# Reading the interface of a minibinder for an archaeal PadR regulator

The starting design is a 94-residue helical minibinder that lays its first and third helices against a mostly helical surface of its target, a PadR family transcriptional regulator from Archaea. All structures and effects on binding here are computed predictions, plausible but never measured.

Target sequence: MTQCEMKGFLSFIIMWLVNKKNMTGAEMALELEKRKGSKPSPGTIYPVLKDLKDKGLLSVDENKRYSLTKRGKKELEIHINTFFKTFCDIEEMRSCCHK

Starting binder: SGEAKEKLMKAIDKAVEAKKIGQKTAEIEARLEDDDDKEKKKKIKKGKKKIKKLMKEIRSLLDSASPALSKNPKYGSMAQWLYLFLSNLSILLQ

Modelled complex:
Amino acid sequence: MTQCEMKGFLSFIIMWLVNKKNMTGAEMALELEKRKGSKPSPGTIYPVLKDLKDKGLLSVDENKRYSLTKRGKKELEIHINTFFKTFCDIEEMRSCCHK
Amino acid sequence: SGEAKEKLMKAIDKAVEAKKIGQKTAEIEARLEDDDDKEKKKKIKKGKKKIKKLMKEIRSLLDSASPALSKNPKYGSMAQWLYLFLSNLSILLQ
């Protein structure tokens, strides 16, 4: 449960946020605080940003603003499907309640 | 109790609907481009509104039933899973 919930989740949310608006790492941390109630530390967020950049999913400009590459946009669509798949055996819970 | 189980079943039904609408809405939002902006923006806005209403109803049902549901390990685990579902889904809606 916790491994599935947290594995790649920060990577997904970062790509989701950057797809909506180009952001610095500091801006991403603030946006996550707004949405989740807690702000990831620099030691958590920047290694993920480096990984996404190294994979060619993000690019960064001279003002340290990250943007989603064309490959990154394609990968985001795949991650949406995985996100909803990972959280849902809701139909199995429904079946279990009927028994 | 039977009332608490009924509320759990209603919450699960609403969560199934919220998942379906949520995935479709997220896919549309991820693909948003200039030429399709007003039609896709309208679909996204409608989808998010429906999801927010469903999430509020799910939380209300769970909050009301949670004390009784926690007495049954199976139903308590389902309730906790649904709270987690709401938390994660809310991140996408803003």
């Amino acid at each position: 449960m916790t491994q599935c919930e947290m594995k790649g989740f920060l990577s997904f949310i970062i790509m989701w946020l950057v797809n909506k608006k180009n952001m610095t790492g500091a801006e991403m941390a603030l946006e996550l605080e707004k949405r989740k109630g807690s702000k990831p530390s620099p030691g958590t967020i920047y290694p993920v940003l480096k990984d996404l950049k190294d994979k060619g999913l993000l690019s960064v400009d001279e003002n340290k603003r990250y943007s989603l590459t064309k490959r990154g946009k394609k990968e985001l669509e795949i991650h949406i499907n995985t996100f909803f798949k990972t959280f849902c055996d809701i139909e199995e819970m429904r079946s279990c309640c009927h028994k | 109790s039977g009332e608490a189980k009924e509320k759990l079943m209603k919450a699960i039904d609403k969560a199934v609907e919220a998942k379906k609408i949520g995935q479709k809405t997220a896919e549309i939002e991820a693909r948003l481009e200039d030429d399709d902006d007003k039609e896709k923006k309208k679909k996204i806005k409608k989808g998010k509104k429906k999801i927010k209403k469903l999430m509020k109803e799910i939380r209300s049902l769970l909050d009301s039933a949670s004390p009784a549901l926690s007495k049954n390990p199976k139903y308590g685990s389902m309730a906790q899973w649904l709270y987690l579902f709401l938390s994660n889904l809310s991140i996408l809606l803003q």

Binder helix 1 runs from target C97 and H98, past I90 and F84, to W16, forming salt bridges with target R94, E91, K20 and E77. Helix 3 covers target M93 and an aromatic patch that includes F9, F12, F83 and F87.

Each variant makes replacements in the binder and is compared with the reference, the best design so far.

## Variant 1

A26L/W81R is predicted to strengthen binding greatly, and becomes the reference. L26 meets the same target residues as alanine did (W16, I80 and F84) with more hydrophobic bulk. R81 gives up tryptophan's contact with target I90 but keeps F87 and M93, adding a salt bridge to D89 and a hydrogen bond to the T86 backbone. Fuller packing and charge pairing may both contribute.

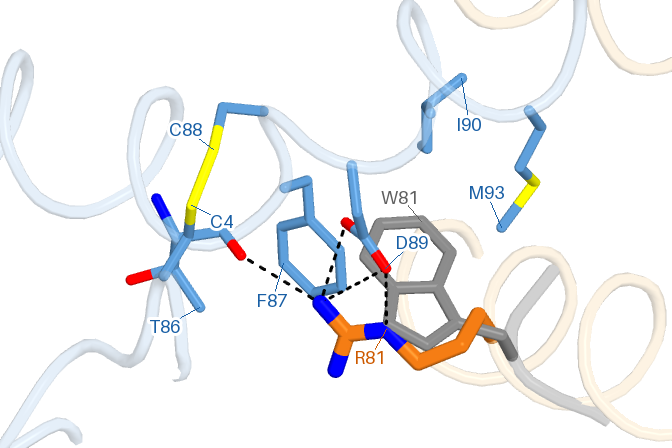
W81R, with the old side chain gray, the new one orange, and target residues including T86, F87, D89 and M93 blue. Each close-up shows one of several predicted models, with close polar atoms joined by dashes; the discussion ignores those that don't recur across predictions.

## Variant 2

N88M is predicted to stabilize the complex and is carried forward. Asparagine touched target F9 and F83, while methionine also reaches M1 and F87. A flexible, nonpolar chain probably suits these aromatic rings better than a polar amide.

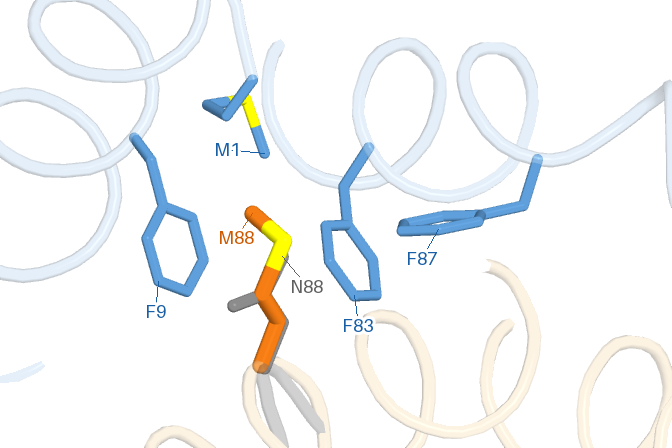
N88M among target M1, F9, F83 and F87.

## Variant 3

The pair E29D/R81D is predicted to be damaging. D29 preserves the salt bridge to target K20. D81 loses the links to target T86, F87 and D89, picking up T2 and C4 instead. Placing a negative charge near target D89 is a plausible cause, though neither replacement is tested alone.

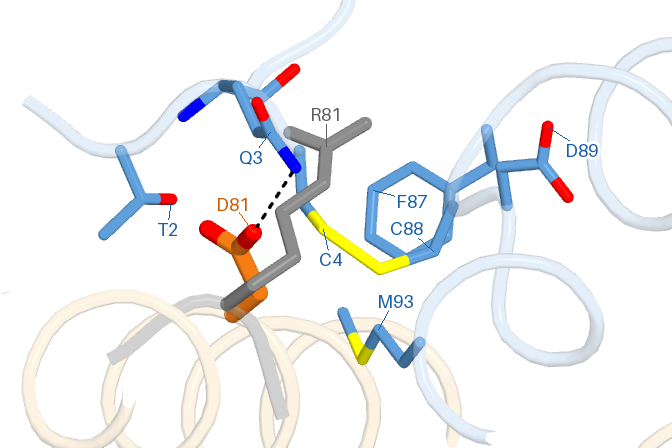
R81D with target T2, C4, D89 and M93.

## Variant 4

With A30Y, binding is predicted to weaken. Tyrosine adds contacts with target K73, E77 and I80, but alanine's backbone hydrogen bond to target N19 disappears. Binder L26 and R31 also lose packing against target I80 and E77, suggesting that the ring displaces its neighbors.

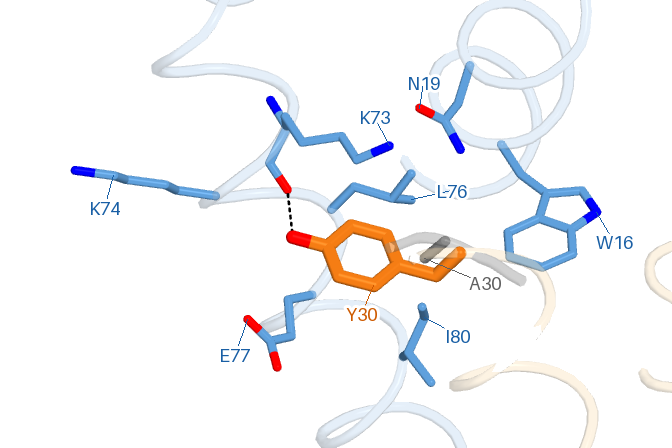
A30Y beside target N19, K73, L76, E77 and I80.

## Variant 5

E6K is predicted to be neutral, so the reference stays. Neither side chain makes lasting contact with the target, which likely explains why reversing the charge matters so little.

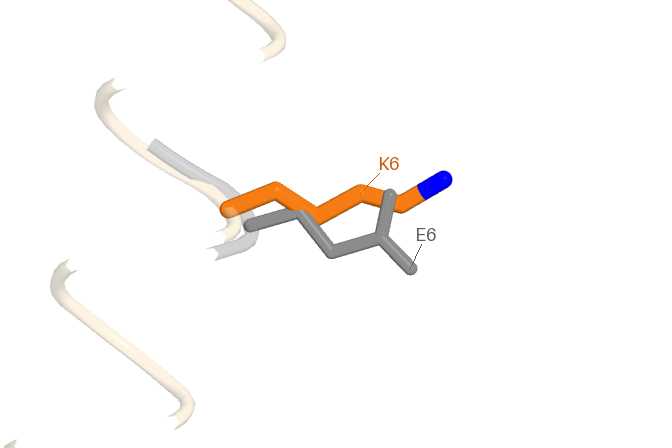
E6K, with no target residue near enough to draw.

## Variant 6

V16K/E27H is predicted to be tolerated, without advantage. K16 retains valine's contact with target E91 but loses I90 and R94. H27 hydrogen-bonds to target E77 and N81 and rests against I80, which glutamate only grazed. Gains and losses may cancel.

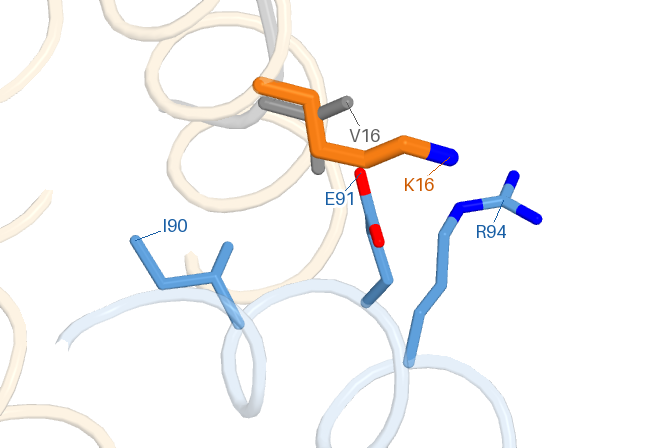
V16K near target I90, E91 and R94.

## Variant 7

E29P/L92A is predicted to destabilize the complex severely. The binder can no longer be placed reliably, so only the old contacts offer clues. E29 paired with target K20 and leaned on W16, while L92 nestled among target F9, F12, W16 and F83. Proline may distort helix 1, and alanine may leave the aromatic patch unfilled.

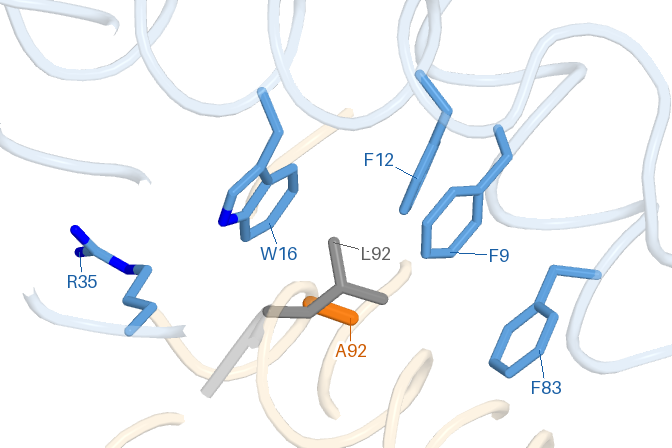
L92A with target F9, F12, W16 and F83.

## Variant 8

R81T/L82I is predicted to leave binding about the same and is not kept. T81 still touches target F87 and M93 but loses arginine's bonds to T86 and D89. I82, like leucine, sits against target I90 and M93, and binder F85 gains contact with target F83. That packing might offset the lost polar bonds.

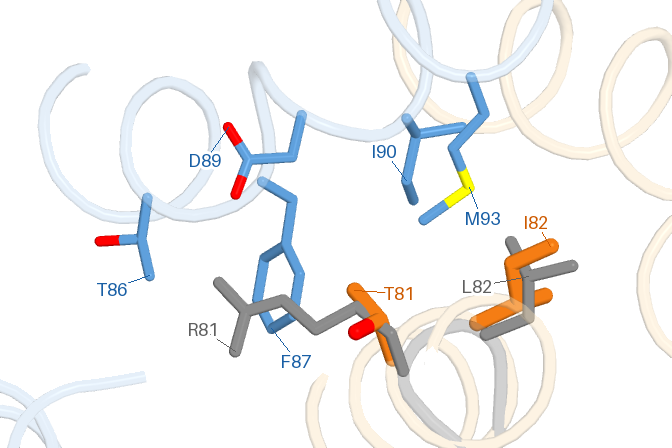
R81T/L82I beside target T86, F87, D89, I90 and M93.

## Variant 9

The prediction for K5V/L8Y is essentially no change. Binder K5 hydrogen-bonded to the target C97 backbone, and binder L8 brushed the same residue. Neither replacement holds a steady contact, so these peripheral interactions seem dispensable.

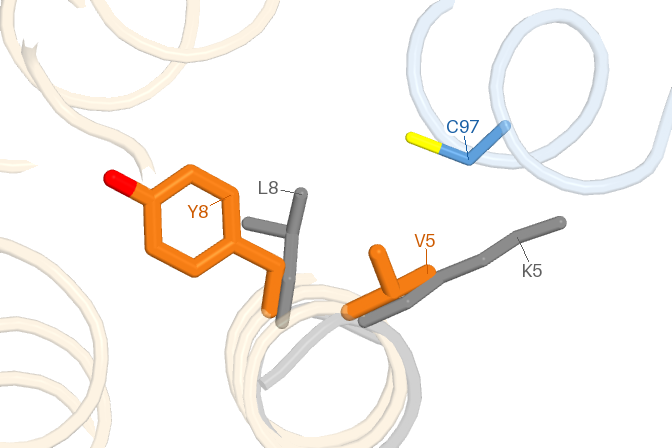
K5V/L8Y near target C97.

## Variant 10

R81T/L92F is predicted to weaken binding. T81 again forfeits the bonds to target T86 and D89. F92 stays against target F9, F12 and W16, but loses F83 and the backbone hydrogen bond to W16. The rigid ring may fit less well than leucine, although either replacement could be responsible.

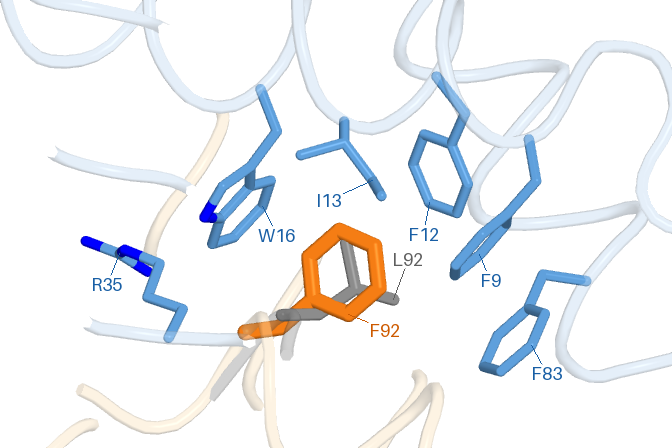
L92F among target F9, F12, W16 and F83.

## Variant 11

E27L/L82I is predicted to be advantageous and becomes the reference. Where glutamate skimmed target I80, L27 lies against both I80 and E77, plausibly adding hydrophobic contact while removing a negative charge near an acidic residue. I82 keeps target M93 but loses I90, and binder F85 again gains target F83. The credit cannot be assigned to either replacement alone.

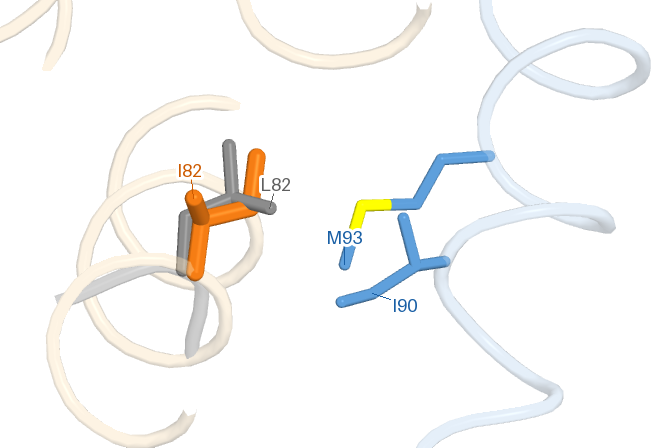
L82I beside target I90 and M93.

## Variant 12

On its own, R81T is predicted to be damaging. Threonine preserves contact with target F87 and M93, so the cost probably comes from losing the D89 salt bridge and the T86 backbone hydrogen bond. This suggests that L82I, now already in the reference, masked a similar cost in variant 8.

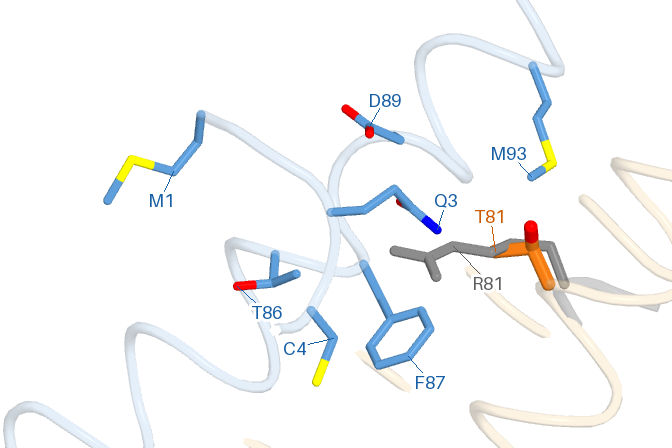
R81T with target T86, F87, D89 and M93.

## Variant 13

Together, M9K/R81T are predicted to destabilize the complex. K9 keeps methionine's contact with target C97 but not H98, while T81 gains target C88 and loses T86, F87 and D89. Since R81T is unfavorable alone, this says little about M9K.

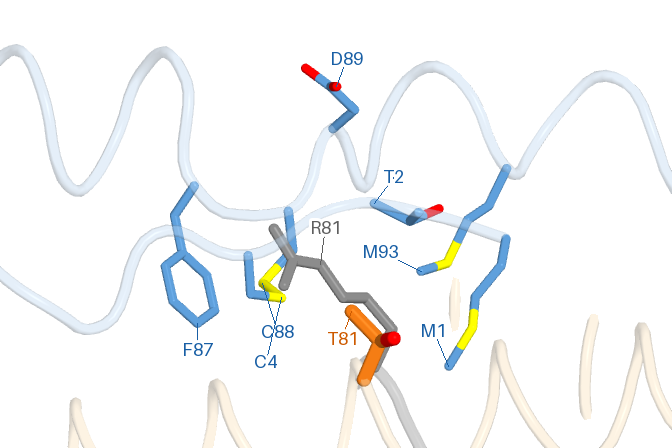
R81T near target F87, C88, D89 and M93.

## Variant 14

K74A/Q94R is predicted to be neutral. A74 gives up a glancing contact with target C96. R94, at the binder's end, still lies against target R35 but lacks glutamine's hydrogen bond to its backbone. Neither lost interaction appears essential.

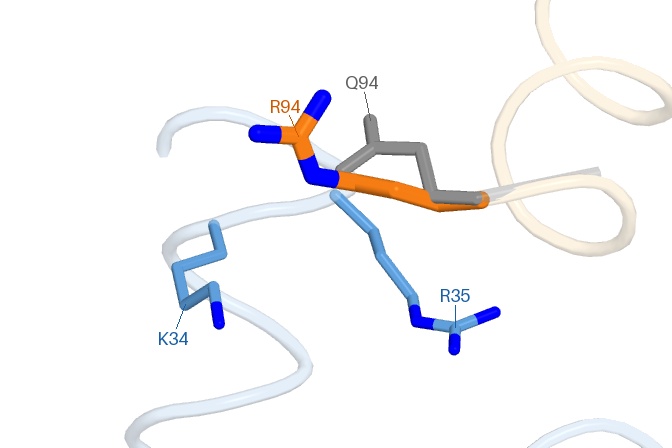
Q94R beside target K34 and R35.

## Variant 15

K5I/D13E makes little difference to predicted binding. I5 drops the hydrogen bond to target C97. E13 conserves aspartate's charge and its salt bridge to target R94, adding some packing there, which fits the quiet result.

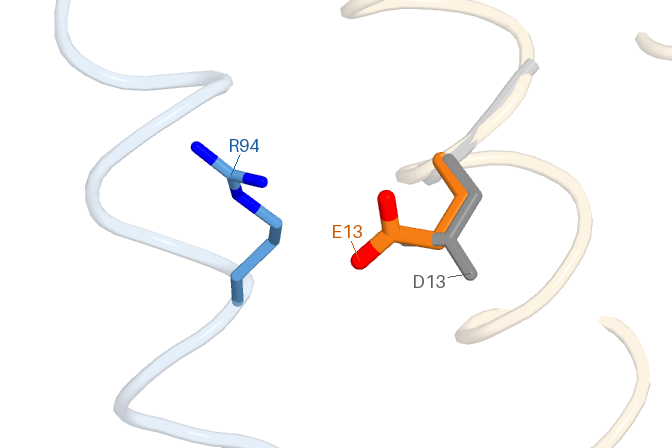
D13E facing target R94.

## Variant 16

I12L is predicted to be tolerated, leaving the reference in place. Leucine extends isoleucine's contact with target M93 to R94 and C97, but binder I82 loses its hold on M93. Packing seems redistributed more than improved.

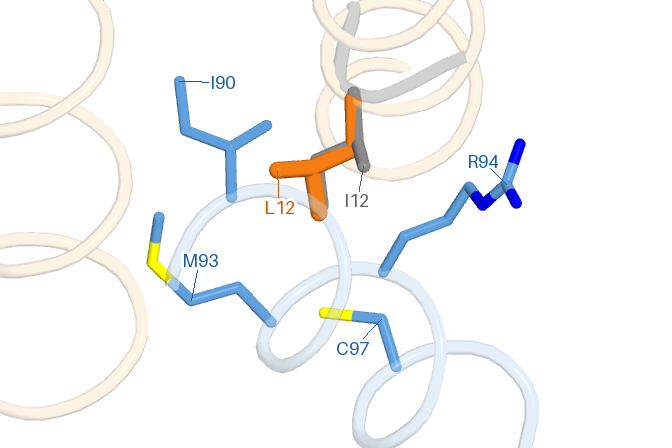
I12L among target I90, M93, R94 and C97.

## Variant 17

For K74Y, the predicted stability of the complex is about unchanged. Tyrosine settles against target C96, which lysine scarcely reached, but contact at this edge apparently adds little.

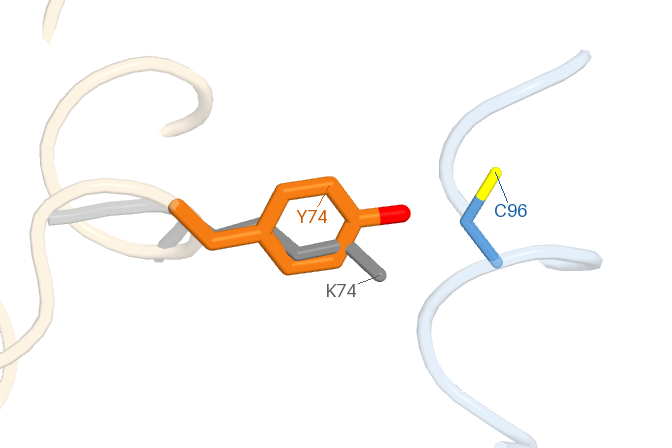
K74Y next to target C96.

## Variant 18

Q23K is predicted to be neutral. Lysine reproduces glutamine's hydrogen bond to target N81 and its packing against F84, probably because both offer a hydrogen-bond donor on a long chain.

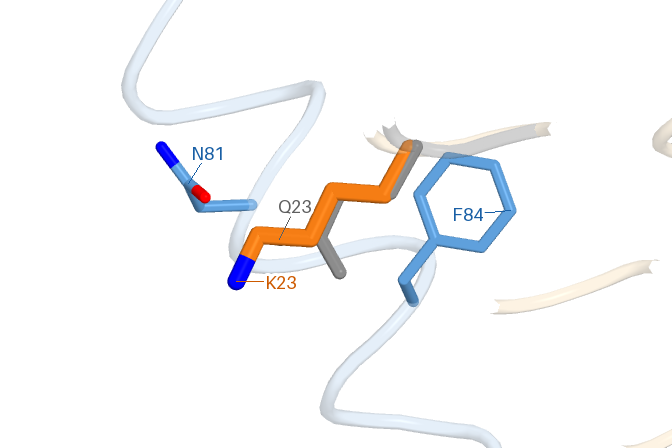
Q23K beside target N81 and F84.

## The final design and what the target favors

The best design is variant 11, which carries A26L/E27L/W81R/L82I/N88M and is predicted to bind far more strongly than the start.

Final binder: SGEAKEKLMKAIDKAVEAKKIGQKTLLIEARLEDDDDKEKKKKIKKGKKKIKKLMKEIRSLLDSASPALSKNPKYGSMAQRIYLFLSMLSILLQ

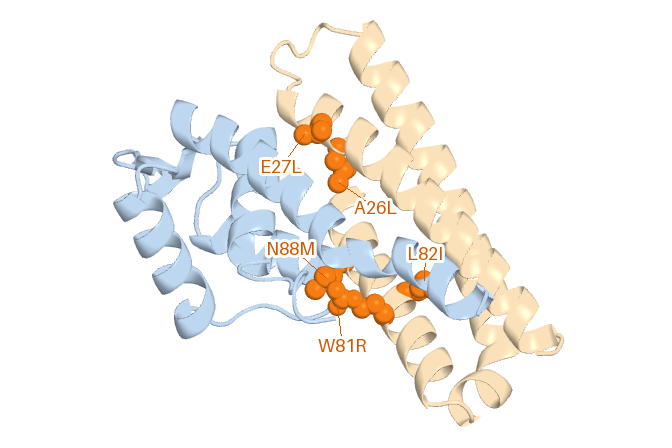
The final complex, with the target pale blue, the binder pale orange, and side chains that differ from the start as orange spheres.

The predictions favor a hydrophobic center of aliphatic side chains against the target's aromatic rings. On helix 3, binder M88 meets target F9, F83 and F87, and binder L92 meets target F12, W16 and F83, with binder I82 and F85 extending the surface. On helix 1, binder L26 and L27 together cover target W16, I80 and F84. Of these, only position 88 is tested alone.

Around that center, the predictions favor complementary charge, most clearly arginine at binder position 81, which reaches target D89 and the T86 backbone. The modelled interface also retains salt bridges from binder D13, K19, E29 and R31 to target R94, E91, K20 and E77, respectively. Peripheral binder positions 5, 6, 8, 74 and 94 accept the replacements tried, as do 12, 13 and 23 when their main contacts survive.

The predictions argue against a short or acidic side chain at binder position 81, a bulky ring at 30, and proline at 29 combined with a truncated side chain at 92. Added contacts seem most useful when they match the target's local chemistry and leave neighboring interactions intact.